# Designing a minibinder for a flavobacterial zinc-transporting ATPase

The target is a zinc-transporting ATPase from Flavobacteriia, possibly just one domain of it.

Target sequence: MKTRILLWVALSFFGLTTASAQQAPNKNKKVEFAVGGNCEQCKARIEKAAYSVKGVKSANWNIKSGNMTLIFDERKCSESDVQKAIAKVGHDAGKERADDEVYNKLHLCCLYQRLP

Starting minibinder: SEAEAEQAEAEAEVAKGPEAGVRAIRRLMERLRASAGNFELHEQRYDATRRVMKVFFSRYSEEELEPYRDFILEVFRLLYYVRKALLAEEARQ

Predicted structure:
């Protein structure tokens, strides 16, 4: 009885230890986040900024939804790195807010309602 | 609804010219501010104002709208704060 219990516990413990292993970086991490913008010129600027970050594999900002779908290599960059790059060119992205001076000086067609 | 009627009225003014559009949008902004105590109406007027702004931008060129840059920034500033207020109220429920 005790020997059979120990063997059972060891198998369960082995399964738990494998389940608790640290996750490896995802080379094709997919995320979605809001990006402020309103037009095709905004889309071009936003996507250009996203692609400037090393490790970005796909960046598609949907004008209708206002959401970016981003695929990237977690070993090379983070979601925050991409959001900061987009904010730097005047477009609020996820939790990153564009500098007011940059936003206020966008071409009129690119002004949009800022993200909360 | 009341907000839908206000939207339609403002869109008709936008069609007359950018100056008439600005006056109509200012009236929407006043009504939007006045509805802060009524979550449903506040949200409906927020949405109506956003839709009228889209029509305004689609109707006129950048050259025609440039004299109104500061006004447009004022509208977007108001919409920003109203959205924050709506989200905060929603989170309390």
């Amino acid at each position: 009885m005790k020997t059979r219990i120990l063997l059972w516990v060891a198998l369960s413990f082995f399964g738990l230890t494998t389940a608790s292993a640290q996750q490896a970086p995802n080379k094709n991490k997919k995320v979605e986040f809001a990006v402020g913008g309103n037009c095709e010129q905004c889309k071009a600027r936003i996507e250009k900024a996203a692609y400037s970050v090393k490790g970005v594999k796909s960046a598609n900002w949907n004008i209708k939804s206002g959401n970016m779908t981003l695929i990237f290599d977690e070993r090379k960059c983070s979601e925050s790195d991409v959001q900061k790059a987009i904010a730097k060119v005047g477009h609020d992205a996820g939790k990153e807010r564009a500098d007011d001076e940059v936003y206020n000086k966008l071409h009129l067609c690119c002004l949009y309602q800022r993200l909360p | 609804s009341e907000a839908e009627a206000e939207q339609a009225e403002a869109e008709a003014e936008v069609a007359k010219g950018p100056e008439a559009g600005v006056r109509a949008i200012r009236r929407l902004m006043e009504r939007l501010r006045a509805s802060a105590g009524n979550f449903e109406l506040h949200e409906q007027r927020y949405d109506a104002t956003r839709r009228v702004m889209k029509v305004f931008f689609s109707r006129y060129s950048e050259e025609e709208l440039e004299p109104y840059r500061d006004f447009i920034l004022e509208v977007f500033r108001l919409l920003y704060y109203v959205r924050k207020a709506l989200l905060a109220e929603e989170a309390r429920q």

Every structure here is computed, and every statement about binding comes from a prediction of the interface rather than a measurement.

## Round 1: R50H, F57L and R69T

Substituting R50H, F57L and R69T into the starting design, our initial reference, sharply decreases predicted affinity. In the reference, binder R50 hydrogen-bonds to target Q113, and F57 grazes target N38, L108 and L111. Binder R69, on helix 5, hydrogen-bonds to the target backbone at N104 and L106 while lying against L108. The variant cannot be placed reliably on the target. All three new side chains are shorter, so lost reach is plausible, but their effects cannot be separated.

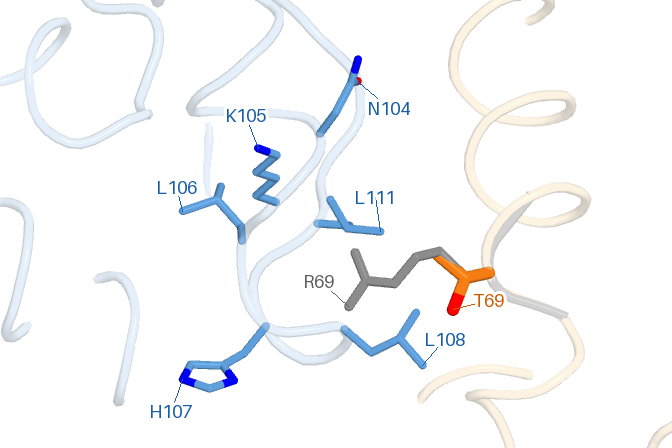
R69T overlaid on the reference pose near target N104, L106 and L108, with the old side chain gray, the new one orange and target residues blue. Here and below, any dashes link polar atoms that lie close in one sampled model; the discussion ignores those that don't recur across predictions.

## Round 2: R69K and L87K

With R69K and L87K, the design is expected to be a much weaker binder, and its pose becomes uncertain. Lysine keeps the charge at binder position 69 but lacks the broad guanidinium group that can bridge backbone carbonyls. L87K, meanwhile, puts a charge where leucine rests on target P116. Either could be responsible.

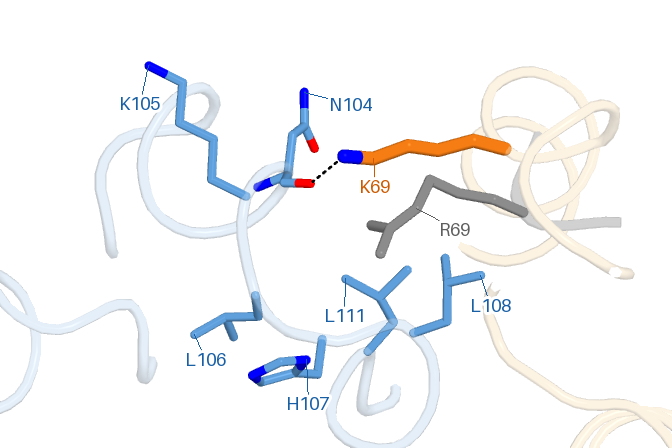
R69K beside target N104, L106 and L108.

## Round 3: R69F

R69F alone is computed to be unfavorable, and no dependable pose emerges. Phenylalanine could in principle cover target L108, but its ring cannot donate hydrogen bonds to the backbone of N104 and L106. That suggests the arginine supplies more than bulk.

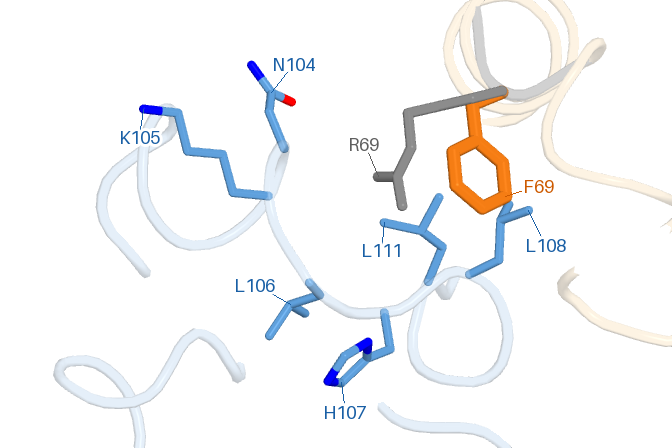
R69F overlaid on the reference pose near target N104, L106 and L108.

## Round 4: R69M

The R69M variant is predicted to bind worse, again without a well-defined placement. Methionine is a fair mimic of arginine's flexible stem, without the charged tip. Since neither a rigid nor a flexible hydrophobe will do, the likely requirement is hydrogen bonding to the target backbone.

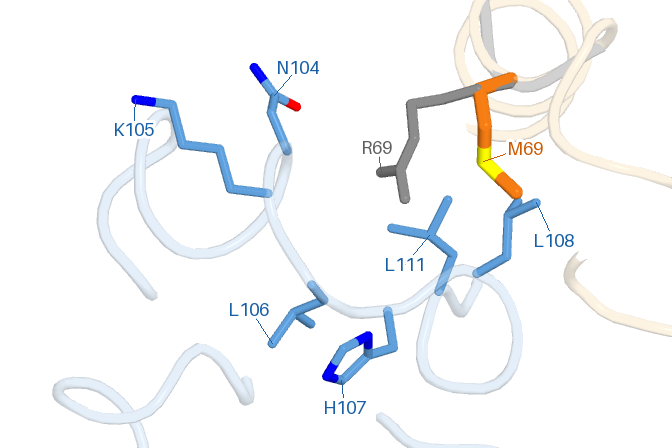
R69M overlaid on the reference pose near target N104, L106 and L108.

## Round 5: E62L and L79P

Combining E62L with L79P causes a large decrease in predicted affinity. Binder E62, on helix 4, both touches target L108 and hydrogen-bonds to its backbone, while L79 meets target Q113 through its side chain and its backbone. The variant has no trustworthy pose. Leucine cannot make the glutamate's hydrogen bond, and proline may well distort helix 5.

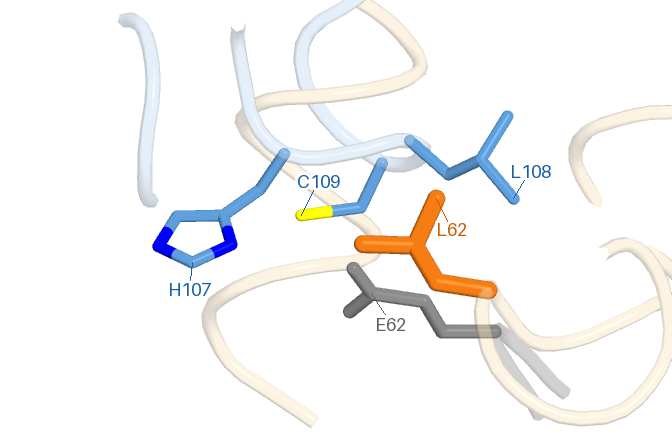
E62L overlaid on the reference pose near target H107, L108 and C109.

## Round 6: F57G, L65F and L79M

Together, F57G, L65F and L79M are computed to be strongly unfavorable. Binder F57 and L65 only brush target L108 in the reference, and L79 sits against target Q113. With no reliable model of the new complex, the cause stays open. Glycine removes a whole ring and tends to loosen a helix, so the binder's own fold may suffer.

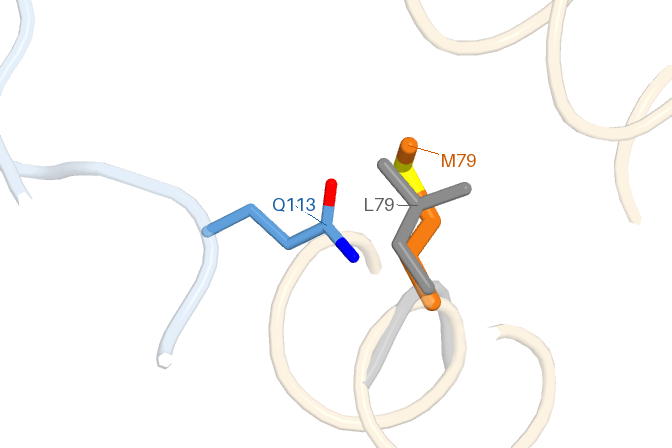
L79M beside target Q113.

## Round 7: L73H and R83P

The design carrying L73H and R83P is predicted to bind far worse, and its position on the target is unresolved. Both substitutions fall in binder helix 5, where L73 contacts target L111 and R83 lies along target P116. Histidine makes a leucine pairing more polar, and proline interrupts helical hydrogen bonding, so either is a credible cause.

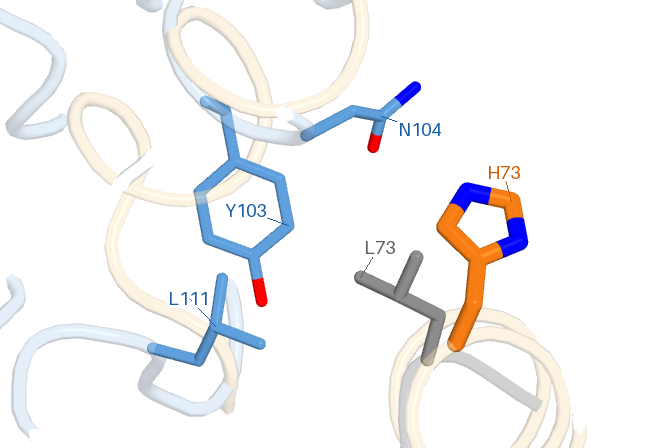
L73H overlaid on the reference pose near target Y103, N104 and L111.

## Round 8: E62L and L65W

Predicted affinity decreases steeply with E62L and L65W, and no convincing complex forms. The binder gives up the glutamate that bonds to the backbone of target L108, and a large indole replaces a leucine that only skims the same residue. Crowding is possible, though E62L alone might account for the result.

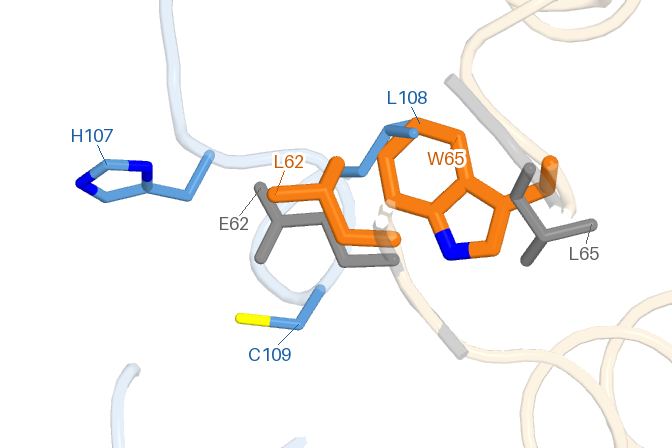
E62L and L65W overlaid on the reference pose near target H107, L108 and C109.

## Round 9: Y46F and L65M

Y46F with L65M leaves predicted affinity essentially unchanged, so neither is kept. Binder F46, on helix 3, still lies against target Q113 but loses the tyrosine's hydrogen bond. M65 makes fuller contact with target L108 than leucine does. Binder E62 and I72 gain contact with target H107 and L108 respectively, while L79 and Y80 lose Q113 and L115. Gains and losses may cancel, or both may be minor.

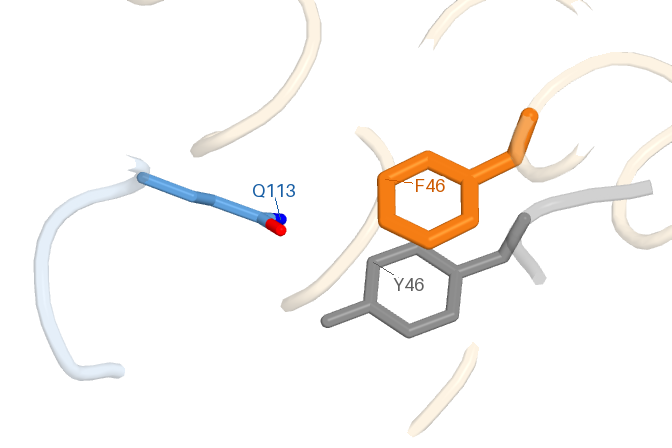
Y46F beside target Q113.

## Round 10: R50M and E62L

R50M paired with E62L gives what is expected to be a weaker binder, with no settled pose. Both replace a charged side chain with a hydrophobic one, giving up hydrogen bonds to target Q113 and the L108 backbone respectively. E62L has now accompanied a predicted loss with several different partners, which makes it the likelier suspect.

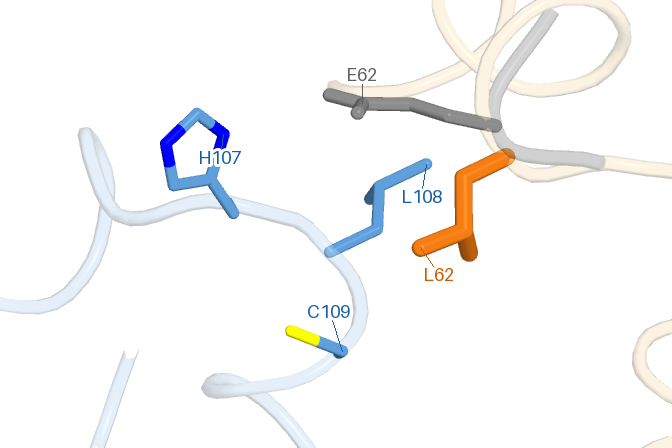
E62L beside target H107, L108 and C109.

## Round 11: R50K

R50K increases predicted affinity, and this design becomes the reference. The lysine only grazes target Q113, where arginine makes a hydrogen bond, and binder Y46, F76 and L79 also stop packing against Q113. In exchange, binder F57 and I72 settle onto target L108. The benefit therefore seems indirect: a looser hold on the glutamine may let the binder close around the leucine.

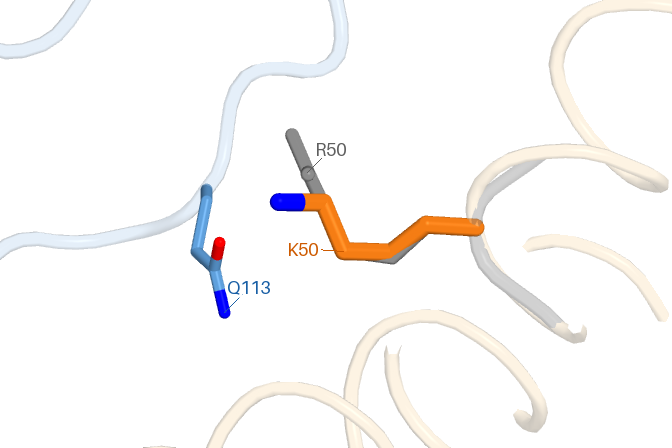
R50K near target Q113, with the old binder overlaid on the new pose.

## Round 12: E43A

E43A makes no appreciable difference to predicted binding and is not retained. Neither glutamate nor alanine at this position on binder helix 3 has a persistent contact with the target, which fits the neutral result.

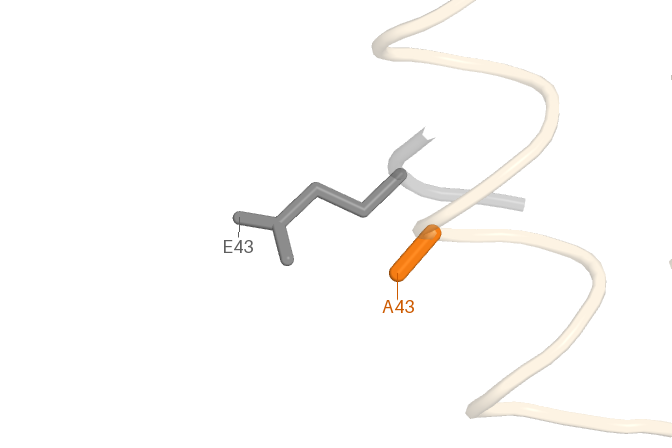
E43A, with no target residue close enough to be drawn.

## Round 13: L65M and L79Y

With L65M and L79Y, the design is expected to be a much stronger binder, and it takes over as the reference. Binder M65 turns a glancing contact with target L108 into real packing, whereas Y79 loses leucine's slight touch on Q113 and finds no lasting partner.

The pose also shifts. Binder F57 gains target C109, R69 gains L111, and F76 gains N38. Binder E62 and R69 give up their hydrogen bonds to the target backbone at C109 and L106 respectively, and L73 leaves N104. Methionine's flexibility plausibly suits L108, but the same contact accompanies no net predicted gain in round 9, so the credit goes to the pair in this background.

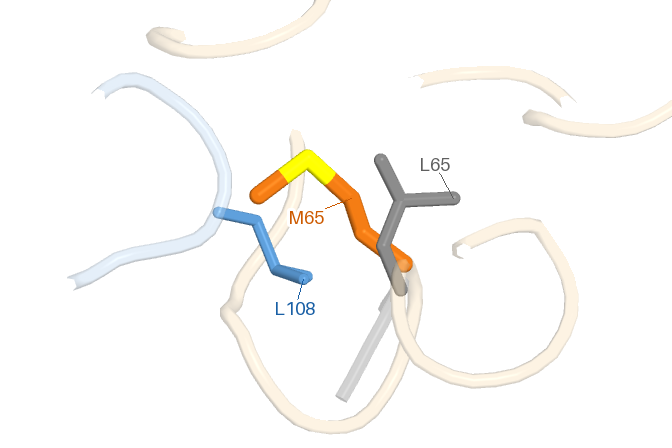
L65M beside target L108.

## Round 14: E43A

Applied to the new reference, E43A is computed to be roughly neutral and is again left out. Even in the shifted pose, neither side chain at binder position 43 engages the target consistently.

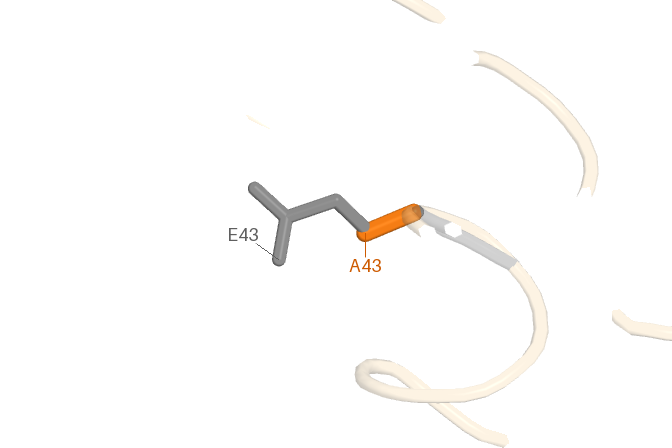
E43A, with no target residue within drawing range.

## Round 15: E66M and F76A

Introducing E66M and F76A greatly decreases predicted affinity. Binder M66 leans on target L108, which the glutamate only brushes. Binder F76 spans target N38, C109 and L111, whereas alanine contacts Y112 instead. Binder E62 gains a hydrogen bond to target H107, but R69 and R83 lose theirs to the backbone of N104 and K64. Those lost anchors may outweigh the extra packing on L108, though we cannot tell which substitution dislodges them.

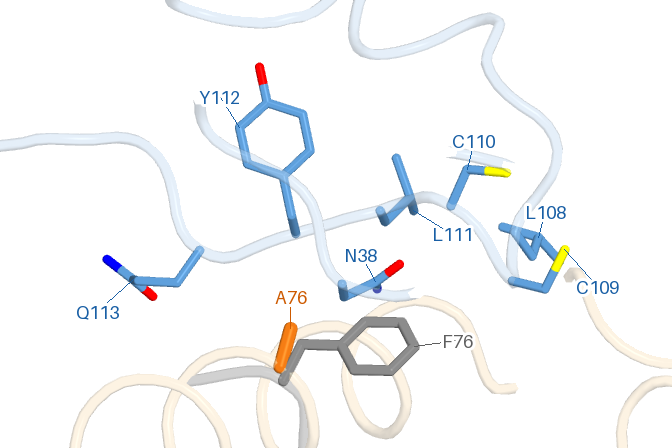
F76A among target N38, C109, L111 and Y112.

## Round 16: F57L and R77L

The F57L and R77L variant is predicted to bind much worse and cannot be positioned with confidence. In the reference, binder F57 covers target L108 and C109, and R77 runs alongside target Q113. Leucine offers less surface than the ring and is shorter and less polar than arginine. Every variant that replaces F57 fares badly in the predictions, but each carries other substitutions too.

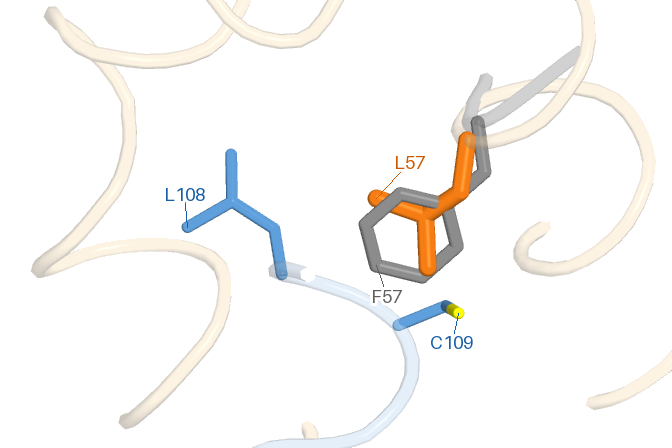
F57L beside target L108 and C109.

## Round 17: E62L

On its own, E62L is computed to be highly unfavorable, leaving no reliable pose. Binder E62 nestles against target H107 and L108 and hydrogen-bonds to the L108 backbone. Leucine is similar in size but cannot accept a hydrogen bond, so the carboxylate probably helps fix the binder where the target's loop meets a short helix. This isolated result fits all the earlier combinations containing E62L.

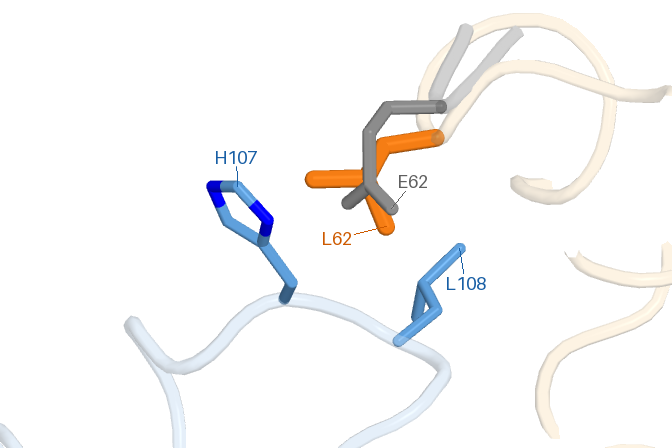
E62L overlaid on the reference pose near target H107 and L108.

## Round 18: K54A, F76A and Y79L

K54A, F76A and Y79L together are predicted to bind better, and all are carried into the new reference. Binder positions 54 and 79 have no sustained target contact before or after, and Y79L restores the starting residue. As in round 15, A76 trades target N38, C109 and L111 for Y112.

This time binder E66 remains, and the backbone hydrogen bonds from R69 and R83 survive. The large ring at 76 is evidently dispensable in this setting, and the earlier predicted loss may stem from E66M or from the different neighbors. The contacts do not explain the gain itself.

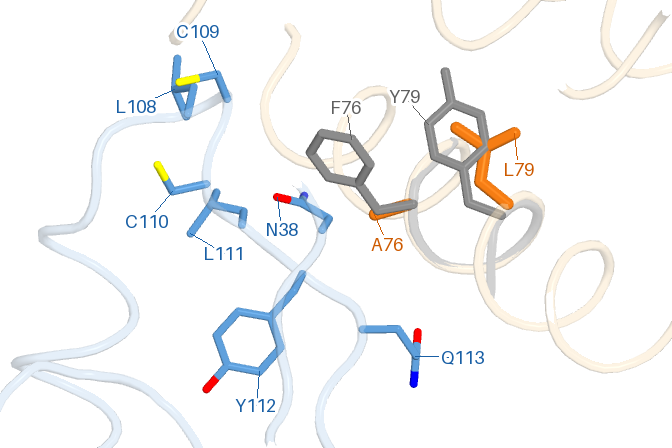
F76A and Y79L near target N38, C109, L111, Y112 and Q113.

## Round 19: M65Y, L73P and A76L

Predicted affinity decreases markedly with M65Y, L73P and A76L, and the pose is no longer well defined. The binder residues being replaced contact target L108, L111 and Y112 respectively. Proline within helix 5 is an obvious hazard, and tyrosine may be too bulky against L108, but neither is isolated from A76L.

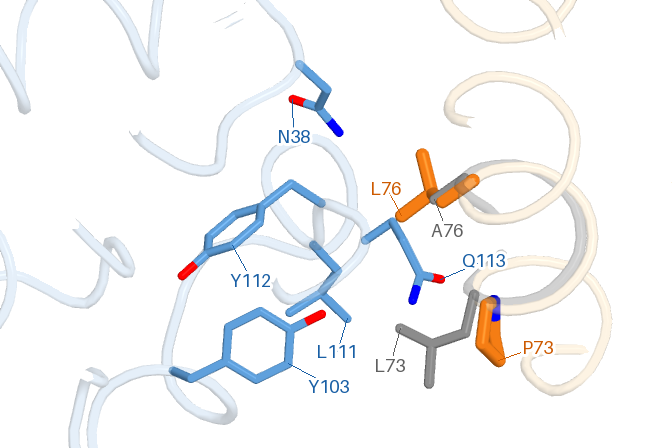
A76L and L73P overlaid on the reference pose near target Y103, L111 and Y112.

## The resulting design

The best design is the one from round 18, which differs from the start by R50K, K54A, L65M and F76A. It is expected to be a much stronger binder than the starting design, and its interface is predicted with confidence.

Final sequence: SEAEAEQAEAEAEVAKGPEAGVRAIRRLMERLRASAGNFELHEQRYDATKRVMAVFFSRYSEEEMEPYRDFILEVARLLYYVRKALLAEEARQ

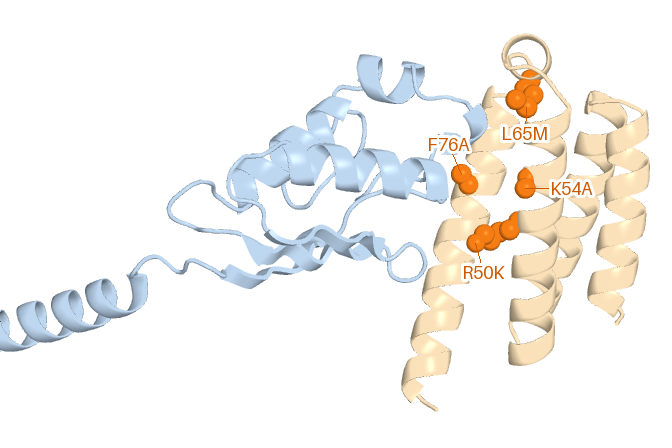
The whole final complex, with the target pale blue, the binder pale orange and side chains that differ from the start as orange spheres.

## What this target wants from a binder

The predictions favor a hydrophobic cradle around target L108, formed by binder F57, M65, I72 and the stems of E62 and R69. F57 extends this surface to target C109, and L73 and R69 cover L111. The best designs keep an aromatic ring at 57, a flexible methionine at 65 and leucine at 73, though none of these preferences is tested alone.

The clearest evidence concerns the polar anchors beside that cradle. The models favor glutamate at binder position 62, bonding to the backbone of target L108, and arginine at 69, bonding to the backbone of N104. Hydrophobic replacement of either is enough to decrease predicted affinity.

Farther along helix 5, a small alanine at 76 fits against target Y112, R77 and Y80 flank Q113, and R83 bonds to the backbone of I63 and K64. Lysine is favored over arginine at binder position 50, suggesting that its hydrogen bond to Q113 is expendable, as the starting contacts with target P116 also appear to be. Position 43 is indifferent to the one change tried.

Above all, the predictions argue against giving up the polar groups at 62 and 69. More tentatively, because these changes only appear in combinations, they disfavor proline in helix 5, aromatic bulk at 65, methionine at 66 and a smaller side chain at 57.